# Swapping antibody residues against a halobacterial DUF6908 protein

The target was a DUF6908 domain-containing protein from Halobacteria.

Target sequence: MVKFRNIITSIVSQHGESIDSEFYLDIESDSDEIMDLSIERHGDELTICQYYLQRGDLMRDPEIRFRVESDGEWTPIAYRIDALNAYEYSTEGLDIDDVLETWAENLRSQGFLDS

Starting antibody Fv, numbered sequentially along each chain: VH: EVKLEESGGGLVQPGGSMKLSCAASGFTFSDNAMDWVRQSPEKGLEWVAEIRSKAKNYAIHYAESVKGRFTVSRDDSKSSVYLQMNSLRAEDTGIYYCSGQGFLYWGQGTLVTVSA VL: QVVLTQSPGIMSASPGEKVTITCSASSSVFGMYWFQQKPGTSPKLWIYSTYFRASGVPARFRGSGSGTSYSLTISRMEAEDAATYYCQQIVYDEFTFGGGTKLEIK

The two are predicted to dock like this:
Amino acid sequence: MVKFRNIITSIVSQHGESIDSEFYLDIESDSDEIMDLSIERHGDELTICQYYLQRGDLMRDPEIRFRVESDGEWTPIAYRIDALNAYEYSTEGLDIDDVLETWAENLRSQGFLDS
Amino acid sequence: EVKLEESGGGLVQPGGSMKLSCAASGFTFSDNAMDWVRQSPEKGLEWVAEIRSKAKNYAIHYAESVKGRFTVSRDDSKSSVYLQMNSLRAEDTGIYYCSGQGFLYWGQGTLVTVSA
Amino acid sequence: QVVLTQSPGIMSASPGEKVTITCSASSSVFGMYWFQQKPGTSPKLWIYSTYFRASGVPARFRGSGSGTSYSLTISRMEAEDAATYYCQQIVYDEFTFGGGTKLEIK
Repeated sequence: MVKFRNIITSIVSQHGESIDSEFYLDIESDSDEIMDLSIERHGDELTICQYYLQRGDLMRDPEIRFRVESDGEWTPIAYRIDALNAYEYSTEGLDIDDVLETWAENLRSQGFLDS
Repeated sequence: EVKLEESGGGLVQPGGSMKLSCAASGFTFSDNAMDWVRQSPEKGLEWVAEIRSKAKNYAIHYAESVKGRFTVSRDDSKSSVYLQMNSLRAEDTGIYYCSGQGFLYWGQGTLVTVSA
Repeated sequence: QVVLTQSPGIMSASPGEKVTITCSASSSVFGMYWFQQKPGTSPKLWIYSTYFRASGVPARFRGSGSGTSYSLTISRMEAEDAATYYCQQIVYDEFTFGGGTKLEIK
């Protein structure tokens, strides 16, 4: 979680926004080989998504929604992969730390964060 | 427990016809695309066809190798998907699987043998 | 149609050995799916969206790659990993599979 939160916060800052403010970022990758990244903060909810088009349909792969707690922790409450028609939701939080750790490593290697 | 069960395979002569069925349970069939995939020693796994859900207007896609000869259909009230195969060729020989929910679930397969 | 070329077609590995299986696409794709199949059984989804392990898949399996070049790596071969592995793309109209890589235990 900490690694993922730090990477997303840095990407948002790099694009001129604050993680704690209202924003919508649709970040095109610098390569046709990498999915675009969207990051949206609305109220205490933060949604991070990578996506592509399949036969004209937008395919989220994945989309994760977080509740940002008053202490600054991020609770993942929804997880979606359109290709698998997979959707998980829990107000108490999802046990997906392995997914978040992997995704953080991928976002860094995909070049979304300038060094 | 998710269960997909194919049936209707067997021996058929070239130029003949055959209809495969797949009965599904354990997931919301009507919300999901269903796919047919075949397997042979010569070609390995080969995607054949997909039929989308009602929400996607039952849109259908075929592999080029079967277009015009195969027809996929579904009956949401029976949680079943079907593959009508016409003008069969020797190269259509293989094990035919149905797959659900983005290739997450697979049946055990039914063998189709096209031989003179 | 996107053609997926797997390499090698057949390989053997000793227990504990690192194994790498490759999948090359004729056009860029945004991710790769991997399936494991043992004789007499149906394929099982093993890796989805290039990087993510399906439920129950051991942590020694890792997917990687982008664009036209993808791989499946086993950090330490185990006897139960002997199987045929297939890559698949689902970005374009025809969902295509690679030709498979048969992995044997020495």

All structures and outcomes here came from computer prediction, not from experiment.

## Trial 1: Heavy asparagine 32 to glycine, light valine 91 to asparagine

Heavy Asn32 in CDR-H1 hydrogen-bonded to the target's Asn85, and light Val91 in CDR-L3 rested against target Tyr52. Swapping both was computed to be unfavorable. Each replacement only grazed its partner, so either the missing hydrogen bond or the thinner nonpolar packing could have been responsible.

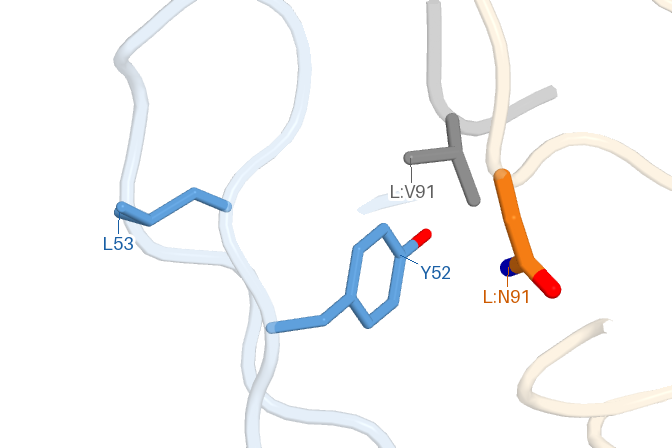
Light valine 91 to asparagine near Tyr52 and Leu53, with the old side chain gray, the new one orange and target residues blue. These views use one predicted model apiece and draw its polar contacts as dashes; the discussion ignores those that don't recur across predictions.

## Trial 2: Heavy glycine 102 to serine

Heavy Gly102 in CDR-H3 just brushed target Ala83 and Leu84. With serine, the modelled interaction got weaker. Ser102 hydrogen-bonded to the Ala83 backbone and met Leu84, but heavy Asn32 lost its packing on target Asn85. Even a small side chain may have nudged the neighboring loops.

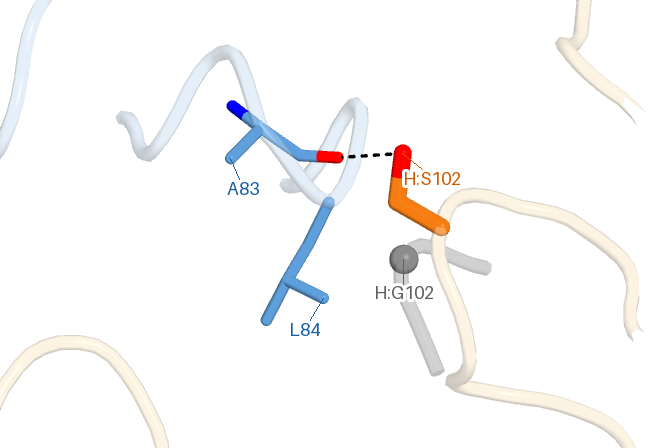
Heavy glycine 102 to serine, with target Ala83 and Leu84.

## Trial 3: Light phenylalanine 95 to proline

Light Phe95 in CDR-L3 lay against target Gln54 and Arg55. Proline was predicted to diminish binding sharply. It made no lasting contact, probably because its compact ring could not cover those long side chains as an aromatic face could.

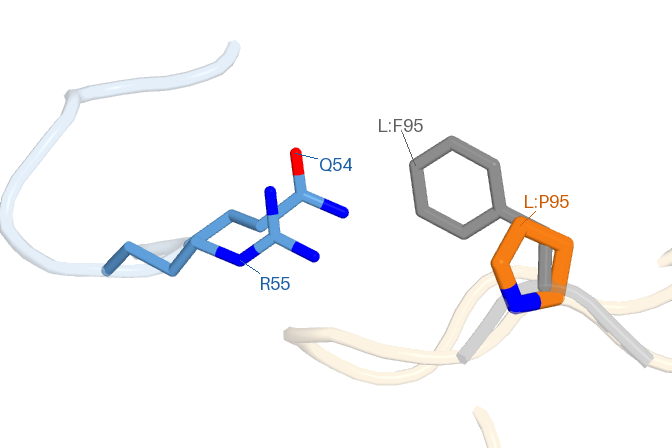
Light phenylalanine 95 to proline, with target Gln54 and Arg55.

## Trial 4: Light tyrosine 51 to phenylalanine

Light Tyr51 in CDR-L2 leaned on Asn106 in a target helix. Removing its hydroxyl left predicted binding about the same. Phenylalanine kept the contact, suggesting that the ring was sufficient. The starting design remained the current lead.

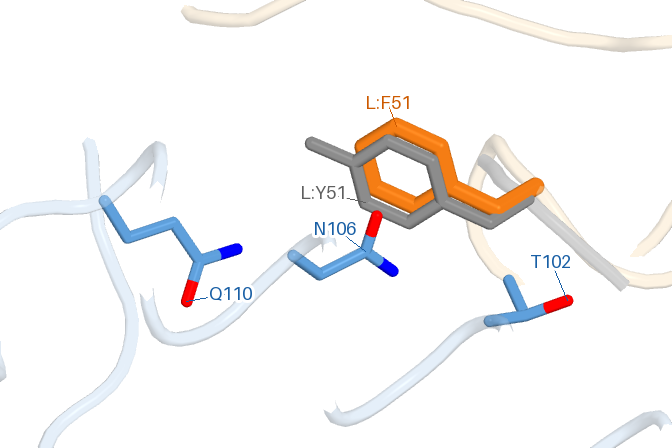
Light tyrosine 51 to phenylalanine, with target Thr102, Asn106 and Gln110.

## Trial 5: Light serine 28 to histidine, light aspartate 93 to serine

Light Ser28 in CDR-L1 skimmed target Glu33, while light Asp93 in CDR-L3 held target Arg55 through a salt bridge and a backbone hydrogen bond. The paired swaps were computed to be neutral and were not kept. His28 packed against Glu33, and Ser93 retained only the backbone bond. Either both changes were minor or they offset each other.

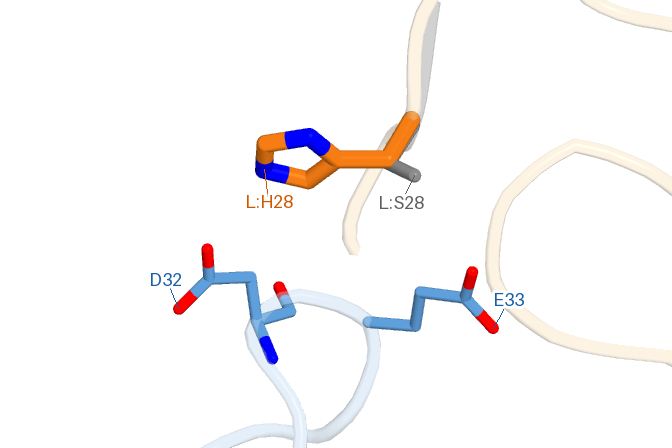
Light serine 28 to histidine, with target Asp32 and Glu33.

## Trial 6: Light phenylalanine 95 to glycine

This swap removed the light-chain ring covering target Gln54 and Arg55. The modelled interface deteriorated greatly. Gly95 had no stable contact, and light Val91 came away from target Tyr52. Since rigid proline and flexible glycine fared alike, the missing aromatic side chain was the likeliest cause.

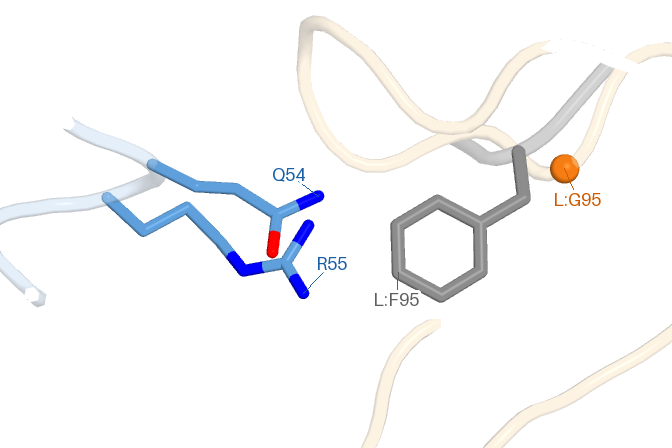
Light phenylalanine 95 to glycine, with target Gln54 and Arg55.

## Trial 7: Light serine 49 to tryptophan

Light Ser49 in CDR-L2 hydrogen-bonded to target Asp61. Tryptophan was expected to reduce affinity. It gave up that bond and pressed on target Tyr52, which lost its contact with light Val91. The bulky ring probably crowded a spot suited to a small hydroxyl.

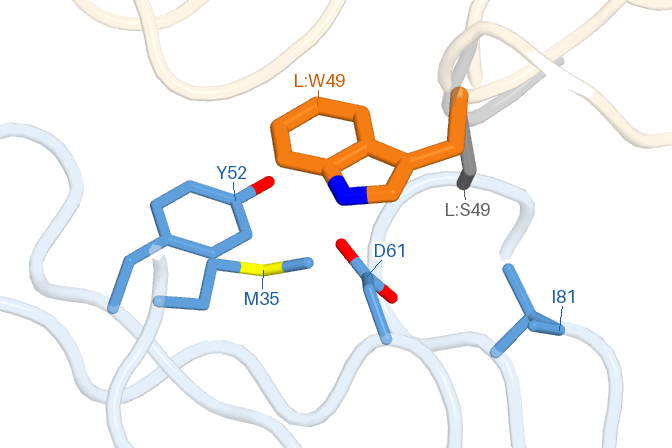
Light serine 49 to tryptophan, with target Met35, Tyr52, Asp61 and Ile81.

## Trial 8: Light serine 49 to lysine

Here a long, positive side chain replaced the light-chain serine bonded to target Asp61. The swap was computed to be highly unfavorable. The complex could not be modelled reliably, so no contacts explained the result. Lysine may have been too long, despite its complementary charge.

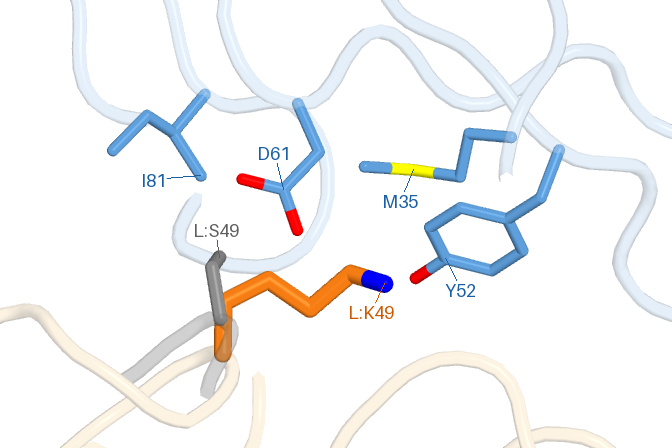
Light serine 49 to lysine, with target Met35, Tyr52, Asp61 and Ile81.

## Trial 9: Light glycine 31 to threonine

Light Gly31 in CDR-L1 had no consistent contact with the target. Threonine was predicted to boost binding, and this design became the current lead. Thr31 settled against target Tyr52, apparently filling space that glycine had left empty, although light Asp93 lost its backbone bond to target Arg55.

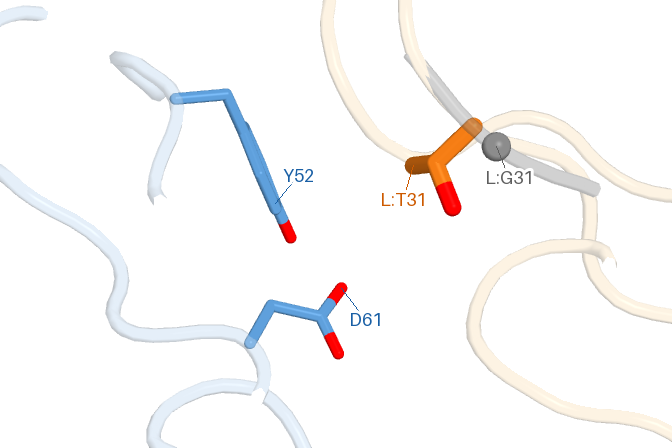
Light glycine 31 to threonine, with target Tyr52 and Asp61.

## Trial 10: Light arginine 53 and light aspartate 93 to tyrosine

Light Arg53 in CDR-L2 formed a salt bridge with target Asp98, as light Asp93 did with target Arg55. With tyrosine at both positions, the modelled interaction got much weaker. Tyr53 found no steady partner. Tyr93 packed on Arg55, which lost its salt bridge to heavy Glu50 too. Stripping Arg55 of its acidic partners may have been costly, but neither swap was tested alone.

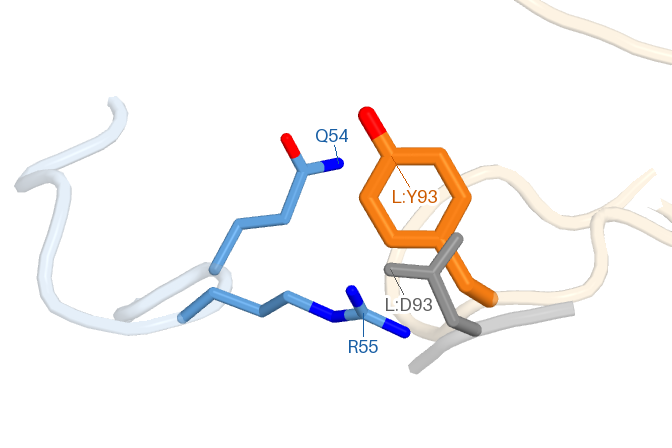
Light aspartate 93 to tyrosine, with target Gln54 and Arg55.

## Trial 11: Light phenylalanine 30 to glutamine, light serine 49 to threonine

Light Phe30 in CDR-L1 spread across the target loop from Asp32 to Met35 and onto Tyr52, while light Ser49 bonded to target Asp61. Together the swaps were expected to enhance affinity, and both joined the current lead.

Gln30 lay along Asp32, Ile34 and Met35, and light Ser28 gained a hydrogen bond to the Asp32 backbone. Thr49 kept the Asp61 bond and added packing. A polar side chain may have suited the acidic loop, or threonine's methyl may have tightened the fit; the trial could not separate them.

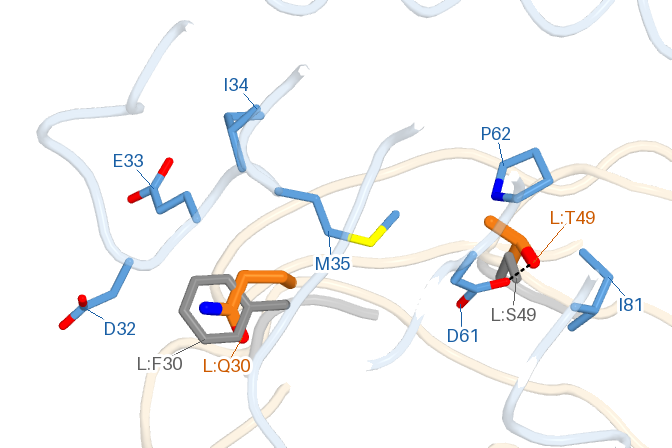
Light phenylalanine 30 to glutamine and serine 49 to threonine, with the target's Asp32 to Met35 loop, Asp61, Pro62 and Ile81.

## Trial 12: Light threonine 31 to valine

By now, light Thr31 touched target Met35 and Tyr52 and hydrogen-bonded to Asp61. The modelled interface improved with valine, which entered the current lead. Val31 kept the packing, while light Tyr33 picked up a bond to Asp61. A fully nonpolar side chain of the same shape probably suited the methionine and aromatic ring better.

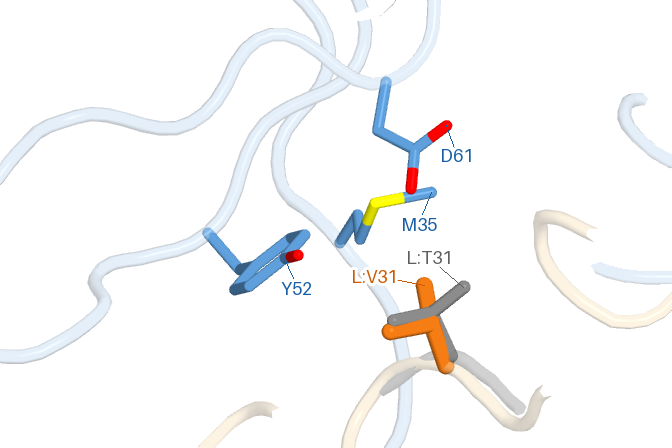
Light threonine 31 to valine, with target Met35, Tyr52 and Asp61.

## Trial 13: Light serine 28 to lysine

Light Ser28 sat against target Asp32 and bonded to its backbone. Lysine made little difference to expected affinity and was not kept. It touched Asp32 and Glu33 without forming a salt bridge, so the new packing may simply have balanced the lost bond.

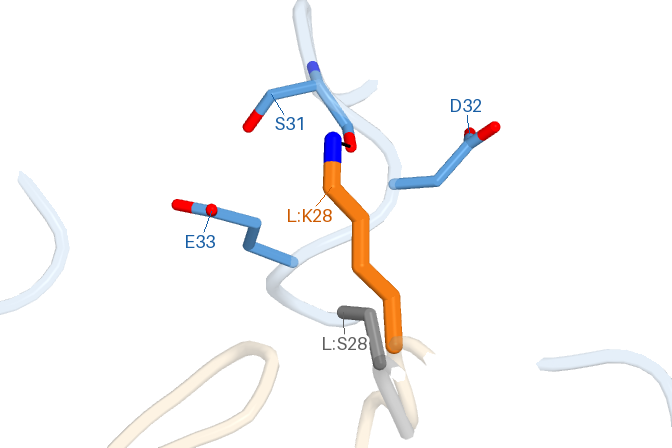
Light serine 28 to lysine, with target Ser31, Asp32 and Glu33.

## Trial 14: Heavy glutamine 101 to asparagine, light isoleucine 90 to glutamine

Heavy Gln101 in CDR-H3 hydrogen-bonded to the backbone of target Leu84 and Asn85. Light Ile90 in CDR-L3 used its own backbone to bond to target Gln54. This pair was predicted to diminish binding. Gln90 preserved its bond, but Asn101 scarcely reached the target. The shorter amide was a plausible cause, though the light-chain swap could have contributed.

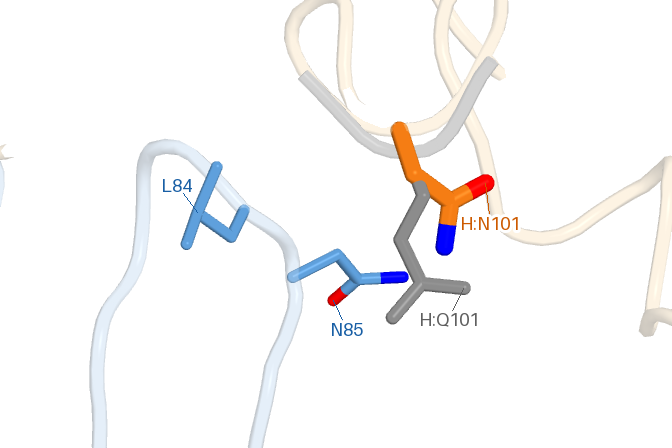
Heavy glutamine 101 to asparagine, with target Leu84 and Asn85.

## Trial 15: Heavy glycine 102 to alanine, light valine 31 to tyrosine

Heavy Gly102 sat at the edge of target Ala83 and Leu84, and light Val31 nestled against target Met35 and Tyr52. Enlarging both was computed to be strongly unfavorable. Ala102 added little contact. Tyr31 kept Tyr52 and bonded to target Gln54 but left Met35, while light Gln30 lost target Ile34 and Met35. The ring may have displaced CDR-L1, although serine's earlier result at heavy 102 made alanine suspect too.

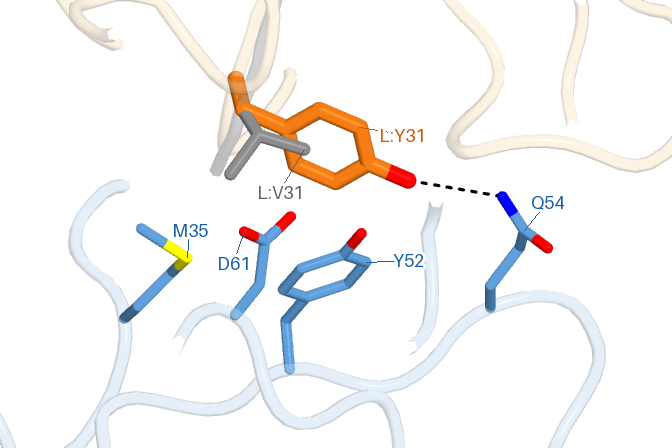
Light valine 31 to tyrosine, with target Met35, Tyr52, Gln54 and Asp61.

## Trial 16: Light tyrosine 33 to aspartate

Light Tyr33 in CDR-L1 bonded to target Asp61 and touched Leu84. With aspartate, the modelled interaction held roughly level, and the current lead stood. Asp33 made no persistent contact, and light Asp93 traded its salt bridge with target Arg55 for a backbone bond. The contacts did not explain why these losses were tolerated.

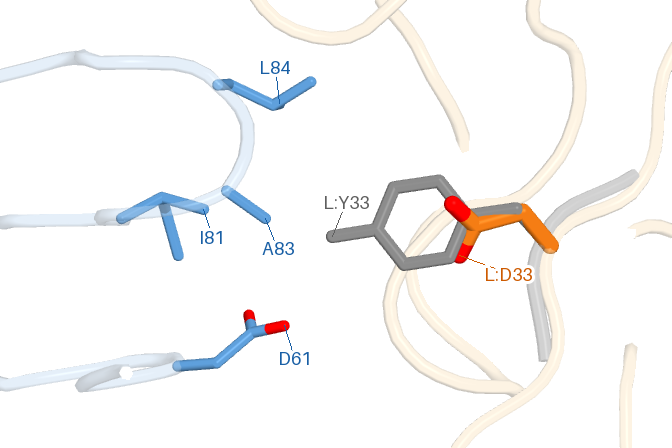
Light tyrosine 33 to aspartate, with target Asp61, Ile81, Ala83 and Leu84.

## Trial 17: Heavy lysine 56 to arginine

Heavy Lys56 in CDR-H2 formed a salt bridge with target Asp57. Arginine left predicted binding essentially unchanged and was not adopted. The bridge survived, suggesting that either positive side chain would serve.

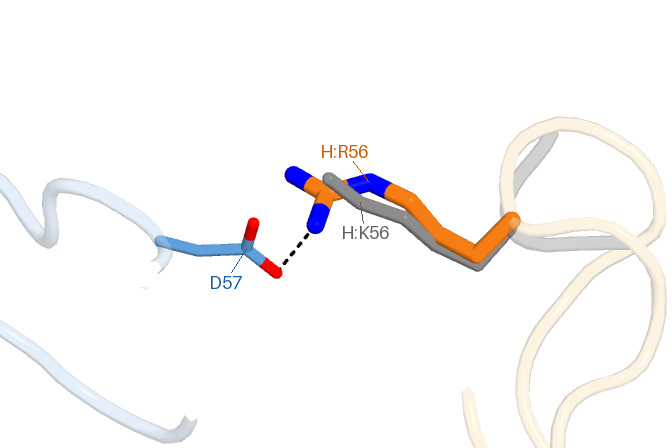
Heavy lysine 56 to arginine, with target Asp57.

## What the predictions favored

The best design came from trial 12 and was predicted to bind far better than the start, with a confidently modelled interface. It carried three light-chain swaps: phenylalanine 30 to glutamine, glycine 31 to valine and serine 49 to threonine.

Final sequence: VH: EVKLEESGGGLVQPGGSMKLSCAASGFTFSDNAMDWVRQSPEKGLEWVAEIRSKAKNYAIHYAESVKGRFTVSRDDSKSSVYLQMNSLRAEDTGIYYCSGQGFLYWGQGTLVTVSA VL: QVVLTQSPGIMSASPGEKVTITCSASSSVQVMYWFQQKPGTSPKLWIYTTYFRASGVPARFRGSGSGTSYSLTISRMEAEDAATYYCQQIVYDEFTFGGGTKLEIK

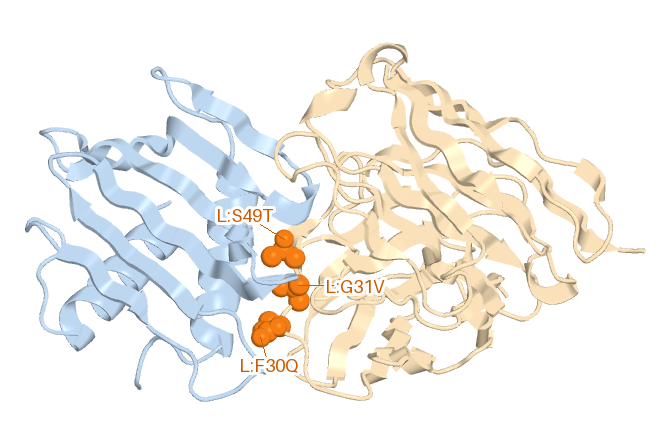
The whole final complex, with the target pale blue, the binder pale orange and the changed side chains as orange spheres.

The predictions favored an aromatic ring at light 95 over target Gln54 and Arg55, a small, branched, nonpolar side chain at light 31 against Met35 and Tyr52, and a small hydroxyl-bearing one at light 49 for Asp61. Glutamine at light 30 was favored in combination with Thr49.

Along target Ala83 to Asn85, they favored glycine at heavy 102 and, on evidence from paired swaps only, the amides of heavy Asn32 and Gln101. The best design also kept acidic partners for target Arg55 and positive ones for Asp57. Light 28, 33 and 51 tolerated the swaps tried.

The clearest things to avoid were removing the ring at light 95, putting a long or bulky side chain at light 49, and crowding heavy 102. More tentatively, the predictions disfavored tyrosine at light 31 and replacing both light Arg53 and Asp93 with tyrosine.